User: The target is a lasso peptide biosynthesis PqqD family chaperone from Actinomycetes.

Target sequence: MSVSLAAHVTVVDTDGDAMVLLDERTGKYRQLNPTGALVLRLLLRGATAEDAAAALAERYPQAGAGAGEDVARLLGALRQAGLLRH

Starting antibody Fv, numbered sequentially along each chain: VH: EVQLEESGGGLVTPGGSLRLSCAASGYTSSFNEMSWVRQTPEKRLEWVAFINQSGSRKSYPDTVKGRFTISRDDAKNTLYLQMSSLQSEDTAMYYCTREEVDGPLYWGRGTTLTVSS VL: QAVVTQESALTTSPGETVTLTCRSSTGAVTKIHPANWVQEKPDHLFTGLIGANNTRSAGVPVRFSGSLIGGKAALTITGAQTEDEAIYFCALQYGTNWVFGGGTKLTVL

Predicted starting complex, target first:
Amino acid sequence: MSVSLAAHVTVVDTDGDAMVLLDERTGKYRQLNPTGALVLRLLLRGATAEDAAAALAERYPQAGAGAGEDVARLLGALRQAGLLRH
Amino acid sequence: EVQLEESGGGLVTPGGSLRLSCAASGYTSSFNEMSWVRQTPEKRLEWVAFINQSGSRKSYPDTVKGRFTISRDDAKNTLYLQMSSLQSEDTAMYYCTREEVDGPLYWGRGTTLTVSS
Amino acid sequence: QAVVTQESALTTSPGETVTLTCRSSTGAVTKIHPANWVQEKPDHLFTGLIGANNTRSAGVPVRFSGSLIGGKAALTITGAQTEDEAIYFCALQYGTNWVFGGGTKLTVL
């Protein structure tokens, strides 16, 4: 149930709240905005999708009841991009 | 300001049981994850239990797994640690800790457990 | 299991800059295993100083800062004060598990 990065993906440290992922298969960088970075960071450290949604709703109140769908959408996008381990 | 106050520590014989409580107040964030951490007589810090925001996920190191149970009652703003089959190695000062999103750990003042053989 | 290693002791003087480090046996410390810094003062007083992403706790003096340097987590005290004499613990989070270092005794003379 835990979320992890694919073996070919590395986190590139940056200044600030954004997160940058390097896909070593393609050489492309992918930047997550602060909301995506928050969610992925929590999931990578073992939070559930429910916990990540709660944190998102607290930090960004306009997400509200839709925060769970936002987390699911982010996970789906990262899986479709091949950035998460199967 | 977040304040955490542990209680319930004491002297227990080996094999005994005890429940620790931690009252939380003063926080501005409802999202949090909480843990119990102990400091041994050798001054080493050891994590002993974790509970997520909803209480749906709990975890323990192998040294206490099966003997310790963490729980939370958010209506009472209280964290618990139920301990059983206590051994002399469990002697320590026990602290509850609270982590809010990306913040530092908040610590209580601790409560002492002594298991004398 | 990860082992977190810190300097056992450091000595500095008032007004000097000192940096404490925190290393993981499993590899470089990055933002995905965020470091927390905790200060222990006499009578078992623990104060969280720095959380993930260099977040300083409210009320913690600005002279305390956290960073990632050379694959290690670092706590820097810029302009150390005599009251900074304490034991400083680093904690790394691996999933739901916290792993603490052995602590650094900082002496300010």
């Amino acid at each position: 149930m835990s979320v992890s990065l694919a073996a070919h993906v590395t986190v590139v440290d940056t200044d600030g709240d954004a997160m940058v992922l390097l896909d070593e298969r393609t050489g492309k960088y992918r930047q997550l905005n602060p909301t995506g970075a928050l969610v992925l960071r929590l999931l990578l450290r073992g939070a559930t999708a429910e916990d990540a949604a709660a944190a998102l709703a607290e930090r960004y109140p306009q997400a509200g009841a839709g925060a769970g769908e936002d987390v699911a959408r982010l996970l789906g996008a990262l899986r479709q991009a091949g950035l998460l381990r199967h | 300001e977040v304040q955490l106050e542990e209680s319930g520590g004491g002297l227990v014989t080996p094999g005994g049981s005890l429940r620790l409580s931690c009252a939380a107040s003063g926080y501005t964030s409802s999202f949090n994850e909480m843990s119990w951490v102990r400091q041994t007589p050798e001054k080493r810090l050891e994590w002993v239990a974790f509970i997520n925001q909803s209480g749906s996920r709990k975890s323990y190191p192998d040294t206490v797994k099966g003997r310790f149970t963490i729980s939370r009652d958010d209506a009472k703003n209280t964290l618990y640690l139920q301990m059983s089959s206590l051994q002399s190695e469990d002697t320590a000062m026990y602290y509850c800790t609270r982590e809010e999103v990306d913040g530092p750990l908040y610590w209580g003042r601790g409560t002492t457990l002594t298991v004398s053989s | 299991q990860a082992v977190v290693t810190q300097e056992s002791a450091l000595t500095t003087s008032p007004g000097e800059t000192v940096t404490l480090t925190c290393r993981s046996s499993t590899g470089a410390v990055t933002k995905i295993h965020p470091a927390n810094w905790v200060q222990e003062k006499p009578d078992h007083l623990f104060t969280g100083l720095i959380g993930a992403n260099n977040t300083r706790s409210a009320g913690v003096p600005v002279r305390f800062s956290g960073s990632l340097i050379g694959g290690k987590a670092a706590l820097t005290i810029t302009g150390a004060q005599t009251e900074d004499e304490a034991i400083y613990f680093c904690a790394l989070q691996y999933g739901t598990n916290w792993v603490f270092g052995g602590g650094t005794k900082l002496t300010v003379l």

Reply: All structures and binding effects here are computed rather than measured, and may be mistaken.

User: With H: and L: marking the heavy and light chains, and target residues unprefixed, what happens to affinity with H:Q53->N?

Reply: Predicted affinity rises, and this candidate becomes the template. In CDR-H2, glutamine only grazes D51, while the shorter asparagine grazes both D51 and A54. So small a change in contacts does not really explain the gain.

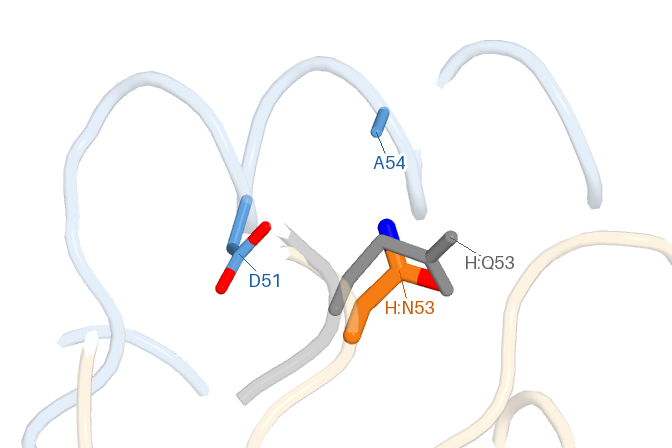
H:Q53->N beside D51 and A54, with the old side chain gray, the new one orange and target residues blue. The close-ups each come from a single predicted structure, whose polar contacts are dashed; the discussion ignores those that don't recur across predictions.

User: Would you expect H:E99->Y to help the binder engage the target?

Reply: No, it is predicted to hinder engagement. The CDR-H3 glutamate forms a salt bridge with R45, on a target helix. Tyrosine hydrogen-bonds to that arginine and lies against it, but apparently cannot make up for the lost charge pairing.

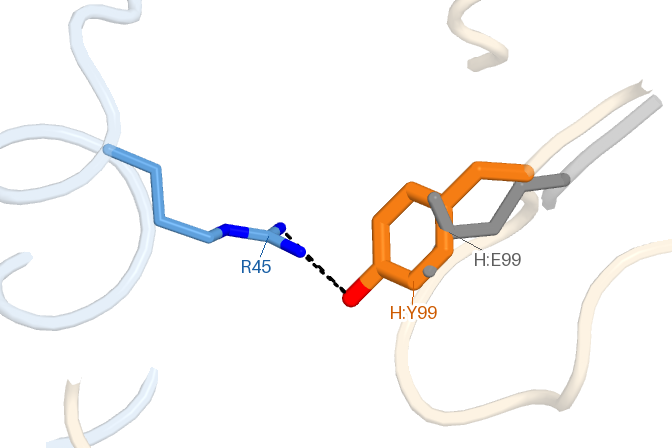
H:E99->Y with target R45.

User: How do H:F31->K and H:E33->G together affect the bound state?

Reply: The modelled bound state is severely destabilised. In CDR-H1, H:F31 rests against D51, A54, A55 and E58, and H:E33 pairs with R45. With both replaced, no reliable binding arrangement emerges, and the damage cannot be divided between the edits.

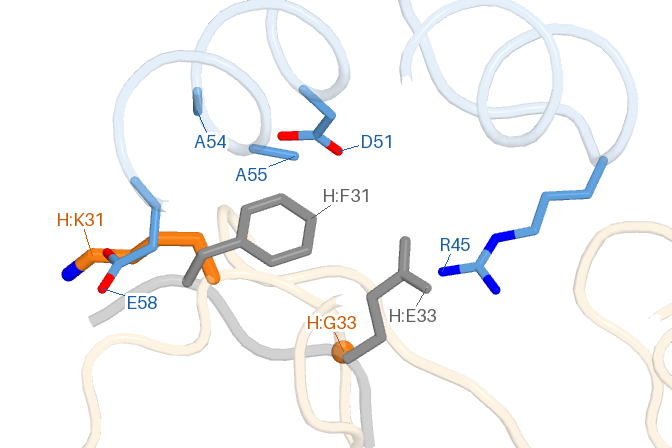
H:F31->K and H:E33->G laid onto the earlier pose, with R45, D51, A54, A55 and E58.

User: What do H:S29->G and L:T30->S do to affinity?

Reply: Computed affinity falls. Glycine lacks the hydroxyl that lets H:S29 hydrogen-bond to E58, and serine in CDR-L1 gives up the threonine's contact with V11. H:F31 also slips off A54 and E58. Either trimmed side chain could be responsible.

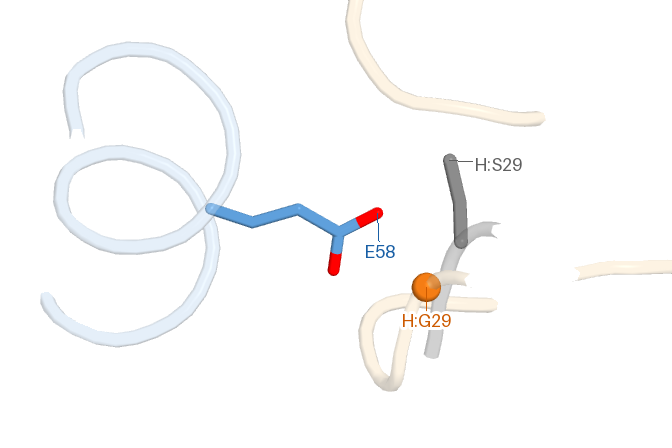
H:S29->G with target E58.

User: Should H:F31->L help engagement?

Reply: No, it should hinder it badly. The phenylalanine's contacts from D51 to E58 give way to a complex that cannot be placed with confidence. Leucine is hydrophobic too, so the ring's broad, flat shape probably matters against this helix.

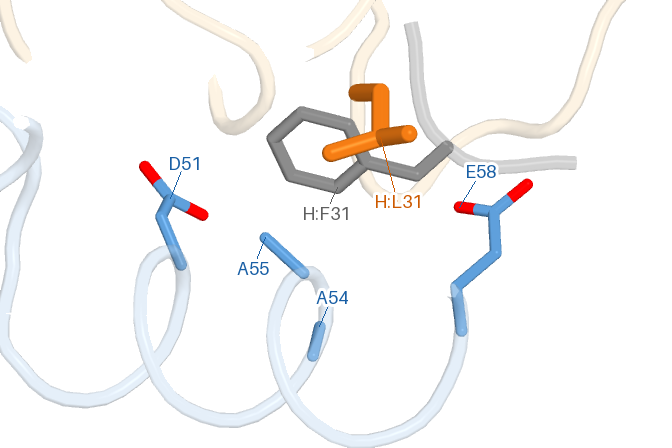
H:F31->L with D51, A54, A55 and E58.

User: How would you characterise the impact of H:E33->F with L:N53->A on the bound state?

Reply: It is predicted to be stabilised, and both edits enter the template. H:F33 trades a salt bridge to R45 for packing against L42, R45 and A47, plausibly covering a nonpolar patch that glutamate suits poorly. Position L:53 in CDR-L2 has no lasting target contact either way, so the ring is the likelier cause, though it is not tested alone.

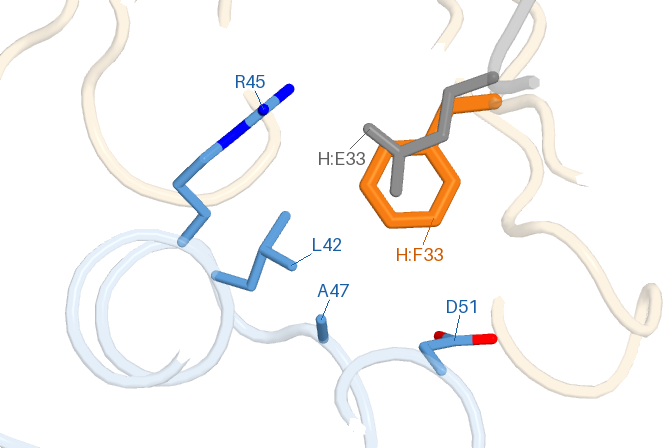
H:E33->F with L42, R45, A47 and D51.

User: Where does affinity go with H:N53->G and H:V101->I?

Reply: Predicted affinity holds steady, so the template stays. Glycine loosens the contact with D51, while isoleucine in CDR-H3 keeps the valine's L38 and A55 contacts and reaches E58. H:D102 also swaps R59 for R45 as a salt-bridge partner. Gains and losses may cancel.

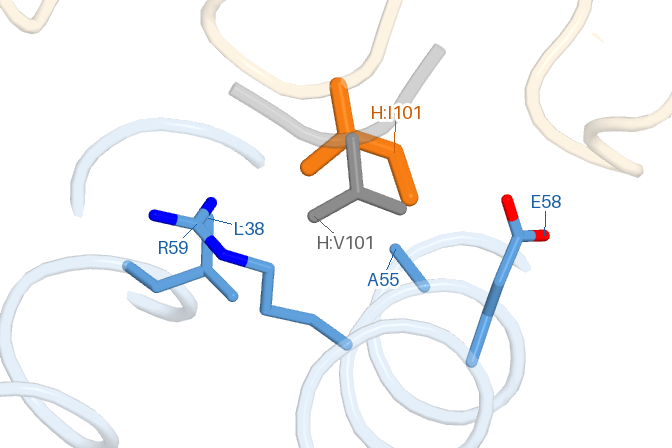
H:V101->I with L38, A55, E58 and R59.

User: Would H:S30->F with H:N52->E improve engagement?

Reply: No, the pair is expected to weaken it. H:S30 hydrogen-bonds to E58, and phenylalanine can do so only through its backbone. H:N52 lightly touches T48 and D51, whereas glutamate brings a negative charge close to D51. Repulsion is a plausible cause, but the edits are not separated.

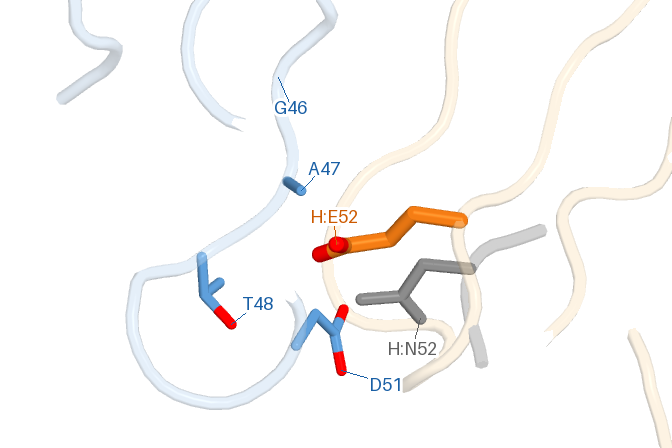
H:N52->E with G46, A47, T48 and D51.

User: What is the impact of H:V101->N on the bound state?

Reply: Its modelled stability is essentially unaltered, and the template keeps valine. Packing on L38 and A55 gives way to glancing contacts with A55, E58 and R59. New contacts elsewhere, including H:F31 with A47 and L:P34 with R45, may compensate.

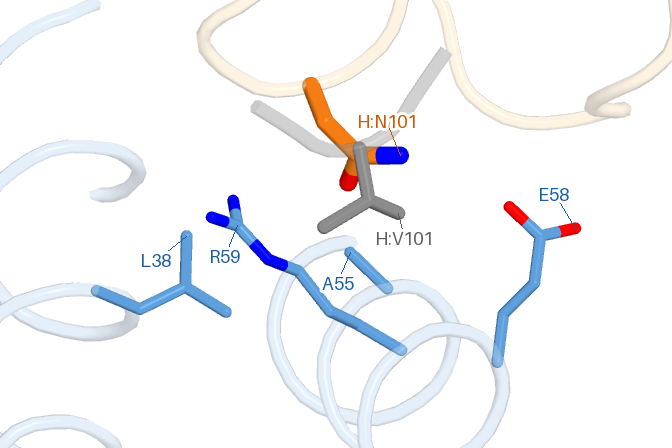
H:V101->N with L38, A55, E58 and R59.

User: What happens to affinity when H:V101->I comes with L:I32->T?

Reply: Predicted affinity rises, and both edits are carried forward. H:I101 adds packing on E58 and a backbone hydrogen bond to R59, although H:D102 loses its bridge to R59. In CDR-L1, the smaller threonine retains V11, M19 and L44 and adds L5, perhaps by sitting closer. The earlier H:I101 candidate made no headway, which hints at L:T32, but that candidate also carried H:G53.

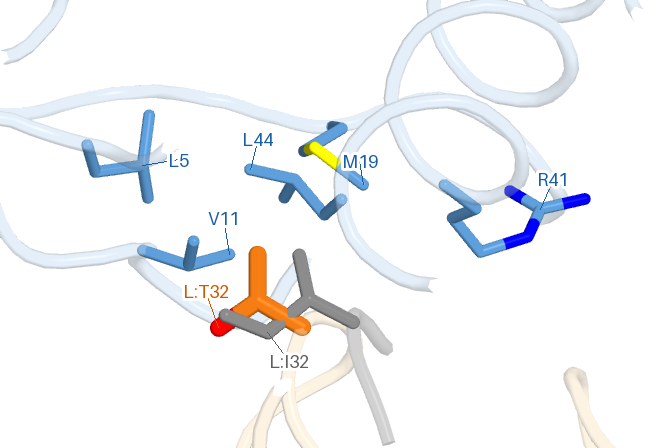
L:I32->T with L5, V11, M19, R41 and L44.

User: Would you expect H:F31->Y to aid engagement?

Reply: No, the prediction is a large setback. Phenylalanine now nestles among L42, A47, D51 and A55, and tyrosine loses L42 and A47. Hydrogen bonds from H:N52 to G46, and from H:N53 and H:S54 to D51, also disappear. The site seems to have no room for the hydroxyl.

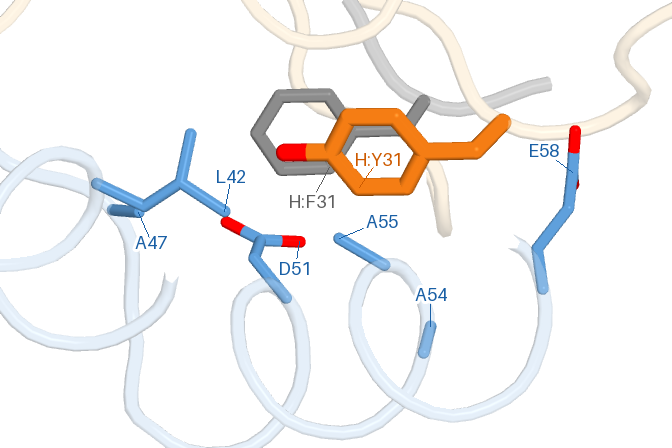
H:F31->Y with L42, A47, D51, A54, A55 and E58.

User: How does the bound state respond to H:F31->A with L:K31->I?

Reply: It is destabilised in the model. Alanine vacates the ring's site, merely brushing A55 and E58, and H:I101 shifts off L38, A55 and E58 onto L42. L:I31 touches V11 but forfeits the lysine's hydrogen bonds to the T14, G16 and A18 backbone. Both edits may contribute, and the contacts do not explain why this costs less than leucine or tyrosine at H:31.

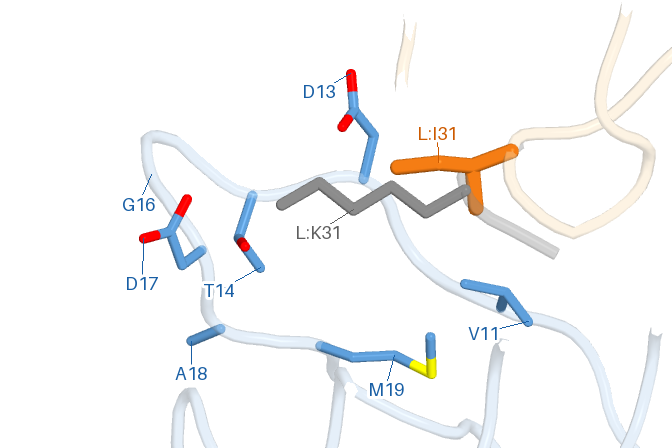
L:K31->I with V11, D13, T14, G16, D17, A18 and M19.

User: How does affinity change with H:N52->S and L:T30->N?

Reply: It is predicted to fall. H:S52 hydrogen-bonds to D51 in place of the G46 backbone, H:N53 loses its own bond to D51, and L:N30 only skims V11. Both candidates that replace L:T30 loosen that contact and fare worse, but each carries another edit.

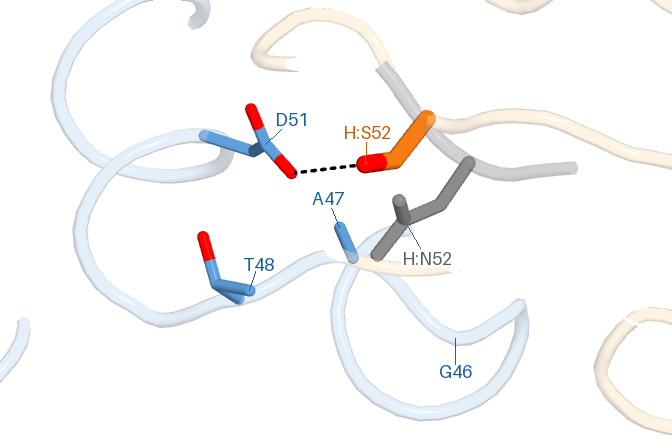
H:N52->S with G46, A47, T48 and D51.

User: Should H:S30->T with L:P34->D help the binder engage?

Reply: Yes, it should help, and this becomes the template. Position H:30 just grazes E58 before and after. In CDR-L1, a proline that hardly reaches R45 becomes an aspartate that lies against it and forms a salt bridge. L:K31 also leaves its earlier backbone partners for D13 and a salt bridge with D17. The added charge pairing is the likelier explanation, though neither edit is isolated.

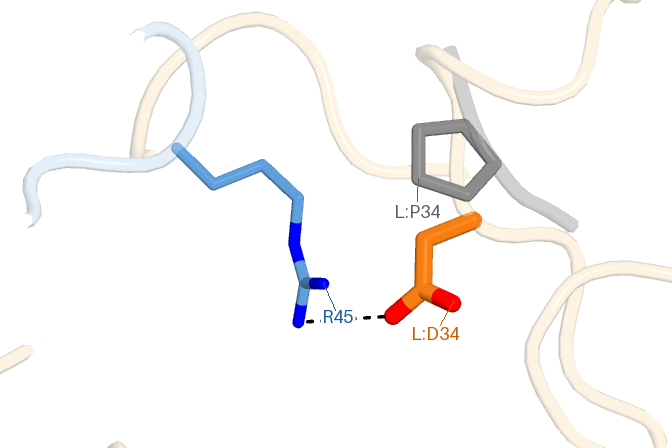
L:P34->D with target R45.

User: What does H:R57->L do to the bound state?

Reply: Computed stability barely moves, and the arginine stays. This CDR-H2 residue only brushes S2 and G46, while leucine leans on M1 and S2. Packing on the target's N-terminus seems to offer little.

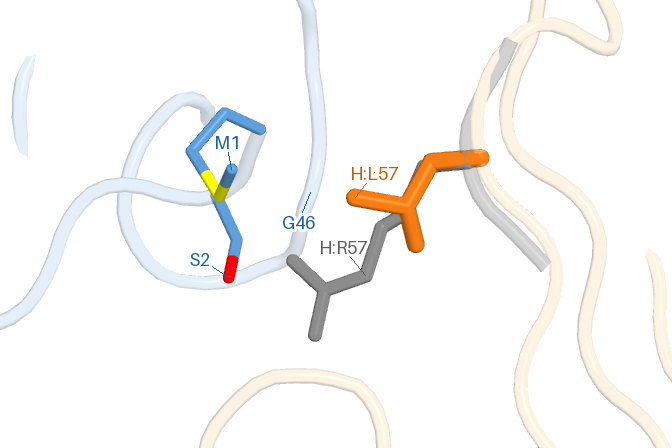
H:R57->L with M1, S2 and G46.

User: What becomes of affinity with H:D102->Y?

Reply: Predicted affinity falls sharply. The CDR-H3 aspartate forms a salt bridge with R41, whereas tyrosine only packs against L38, R41 and R59. The L:K31 bridge to D17 goes too. As at H:99, a ring appears to be a poor substitute for an acid facing arginine.

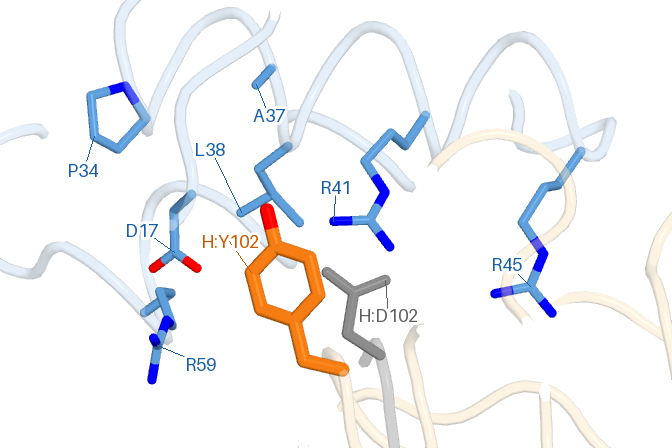
H:D102->Y with D17, P34, A37, L38, R41, R45 and R59.

User: Would H:T28->A help engagement?

Reply: No, modelled engagement seems unaffected, and the template is unchanged. The threonine only skims E58 and alanine makes no lasting contact, so there is probably little to lose.

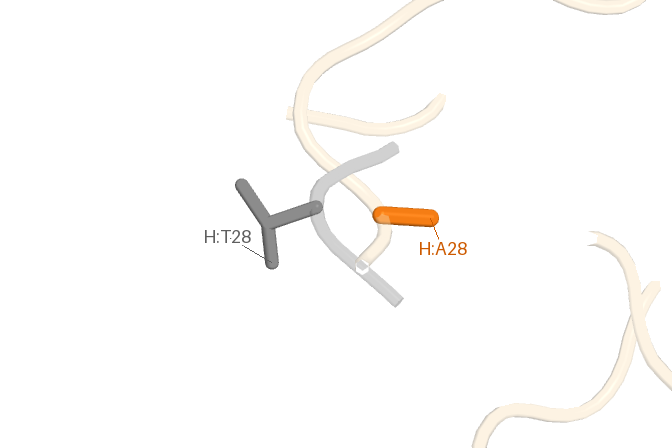
H:T28->A, with no target residue close enough to be drawn.

User: How would you characterise the bound state with H:N52->S and H:D102->T?

Reply: It is predicted to be strongly destabilised. H:S52 loses the G46 backbone bond, while H:T102 loses the R41 salt bridge and just grazes R59. L:K31 again parts from D17. The earlier H:S52 candidate suffers less and H:Y102 alone is very damaging, which suggests that the missing acid is the main cost.

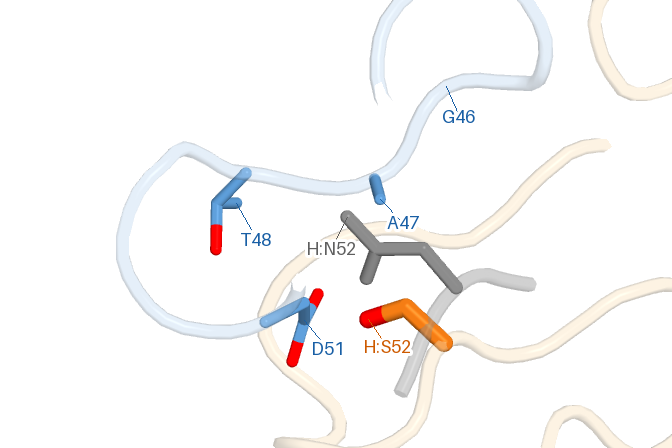
H:N52->S with G46, A47, T48 and D51.

User: Which design comes out best, and what does this target want from a binder?

Reply: The best carries H:S30->T, H:E33->F, H:Q53->N, H:V101->I, L:I32->T, L:P34->D and L:N53->A. It is predicted to bind far better than the start, with a confidently modelled interface.

Its sequence: VH: EVQLEESGGGLVTPGGSLRLSCAASGYTSTFNFMSWVRQTPEKRLEWVAFINNSGSRKSYPDTVKGRFTISRDDAKNTLYLQMSSLQSEDTAMYYCTREEIDGPLYWGRGTTLTVSS VL: QAVVTQESALTTSPGETVTLTCRSSTGAVTKTHDANWVQEKPDHLFTGLIGAANTRSAGVPVRFSGSLIGGKAALTITGAQTEDEAIYFCALQYGTNWVFGGGTKLTVL

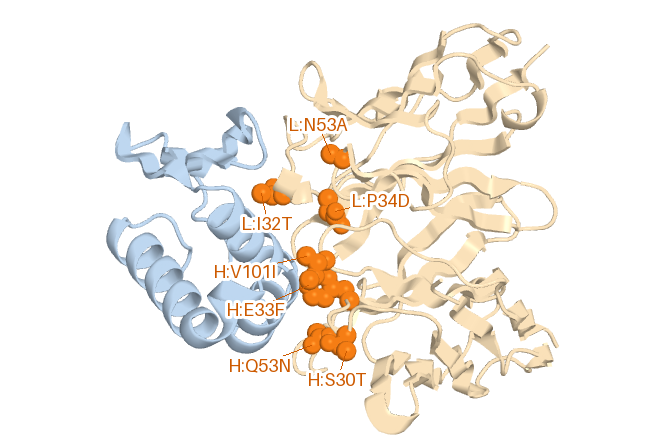
The whole final complex, with the target pale blue, the binder pale orange and side chains that differ from the start as orange spheres.

The predictions favor acids facing the target's arginines, with H:D102 at R41 and both H:E99 and L:D34 at R45. They favor phenylalanine at H:31 and H:33, covering the surface around L42 and A47. Neutral polar side chains suit H:52 to H:54, beside G46 and D51, and H:29, beside E58. On the light chain, the preferred design has threonines at L:30 and L:32 against V11, and lysine at L:31 near D13 and D17, though these choices are only tested in pairs. Positions H:28, H:57 and H:101 appear more tolerant.

The predictions argue against replacing H:F31, even with leucine or tyrosine, against removing the acid at H:99 or H:102, and, less certainly, against placing a negative charge beside D51.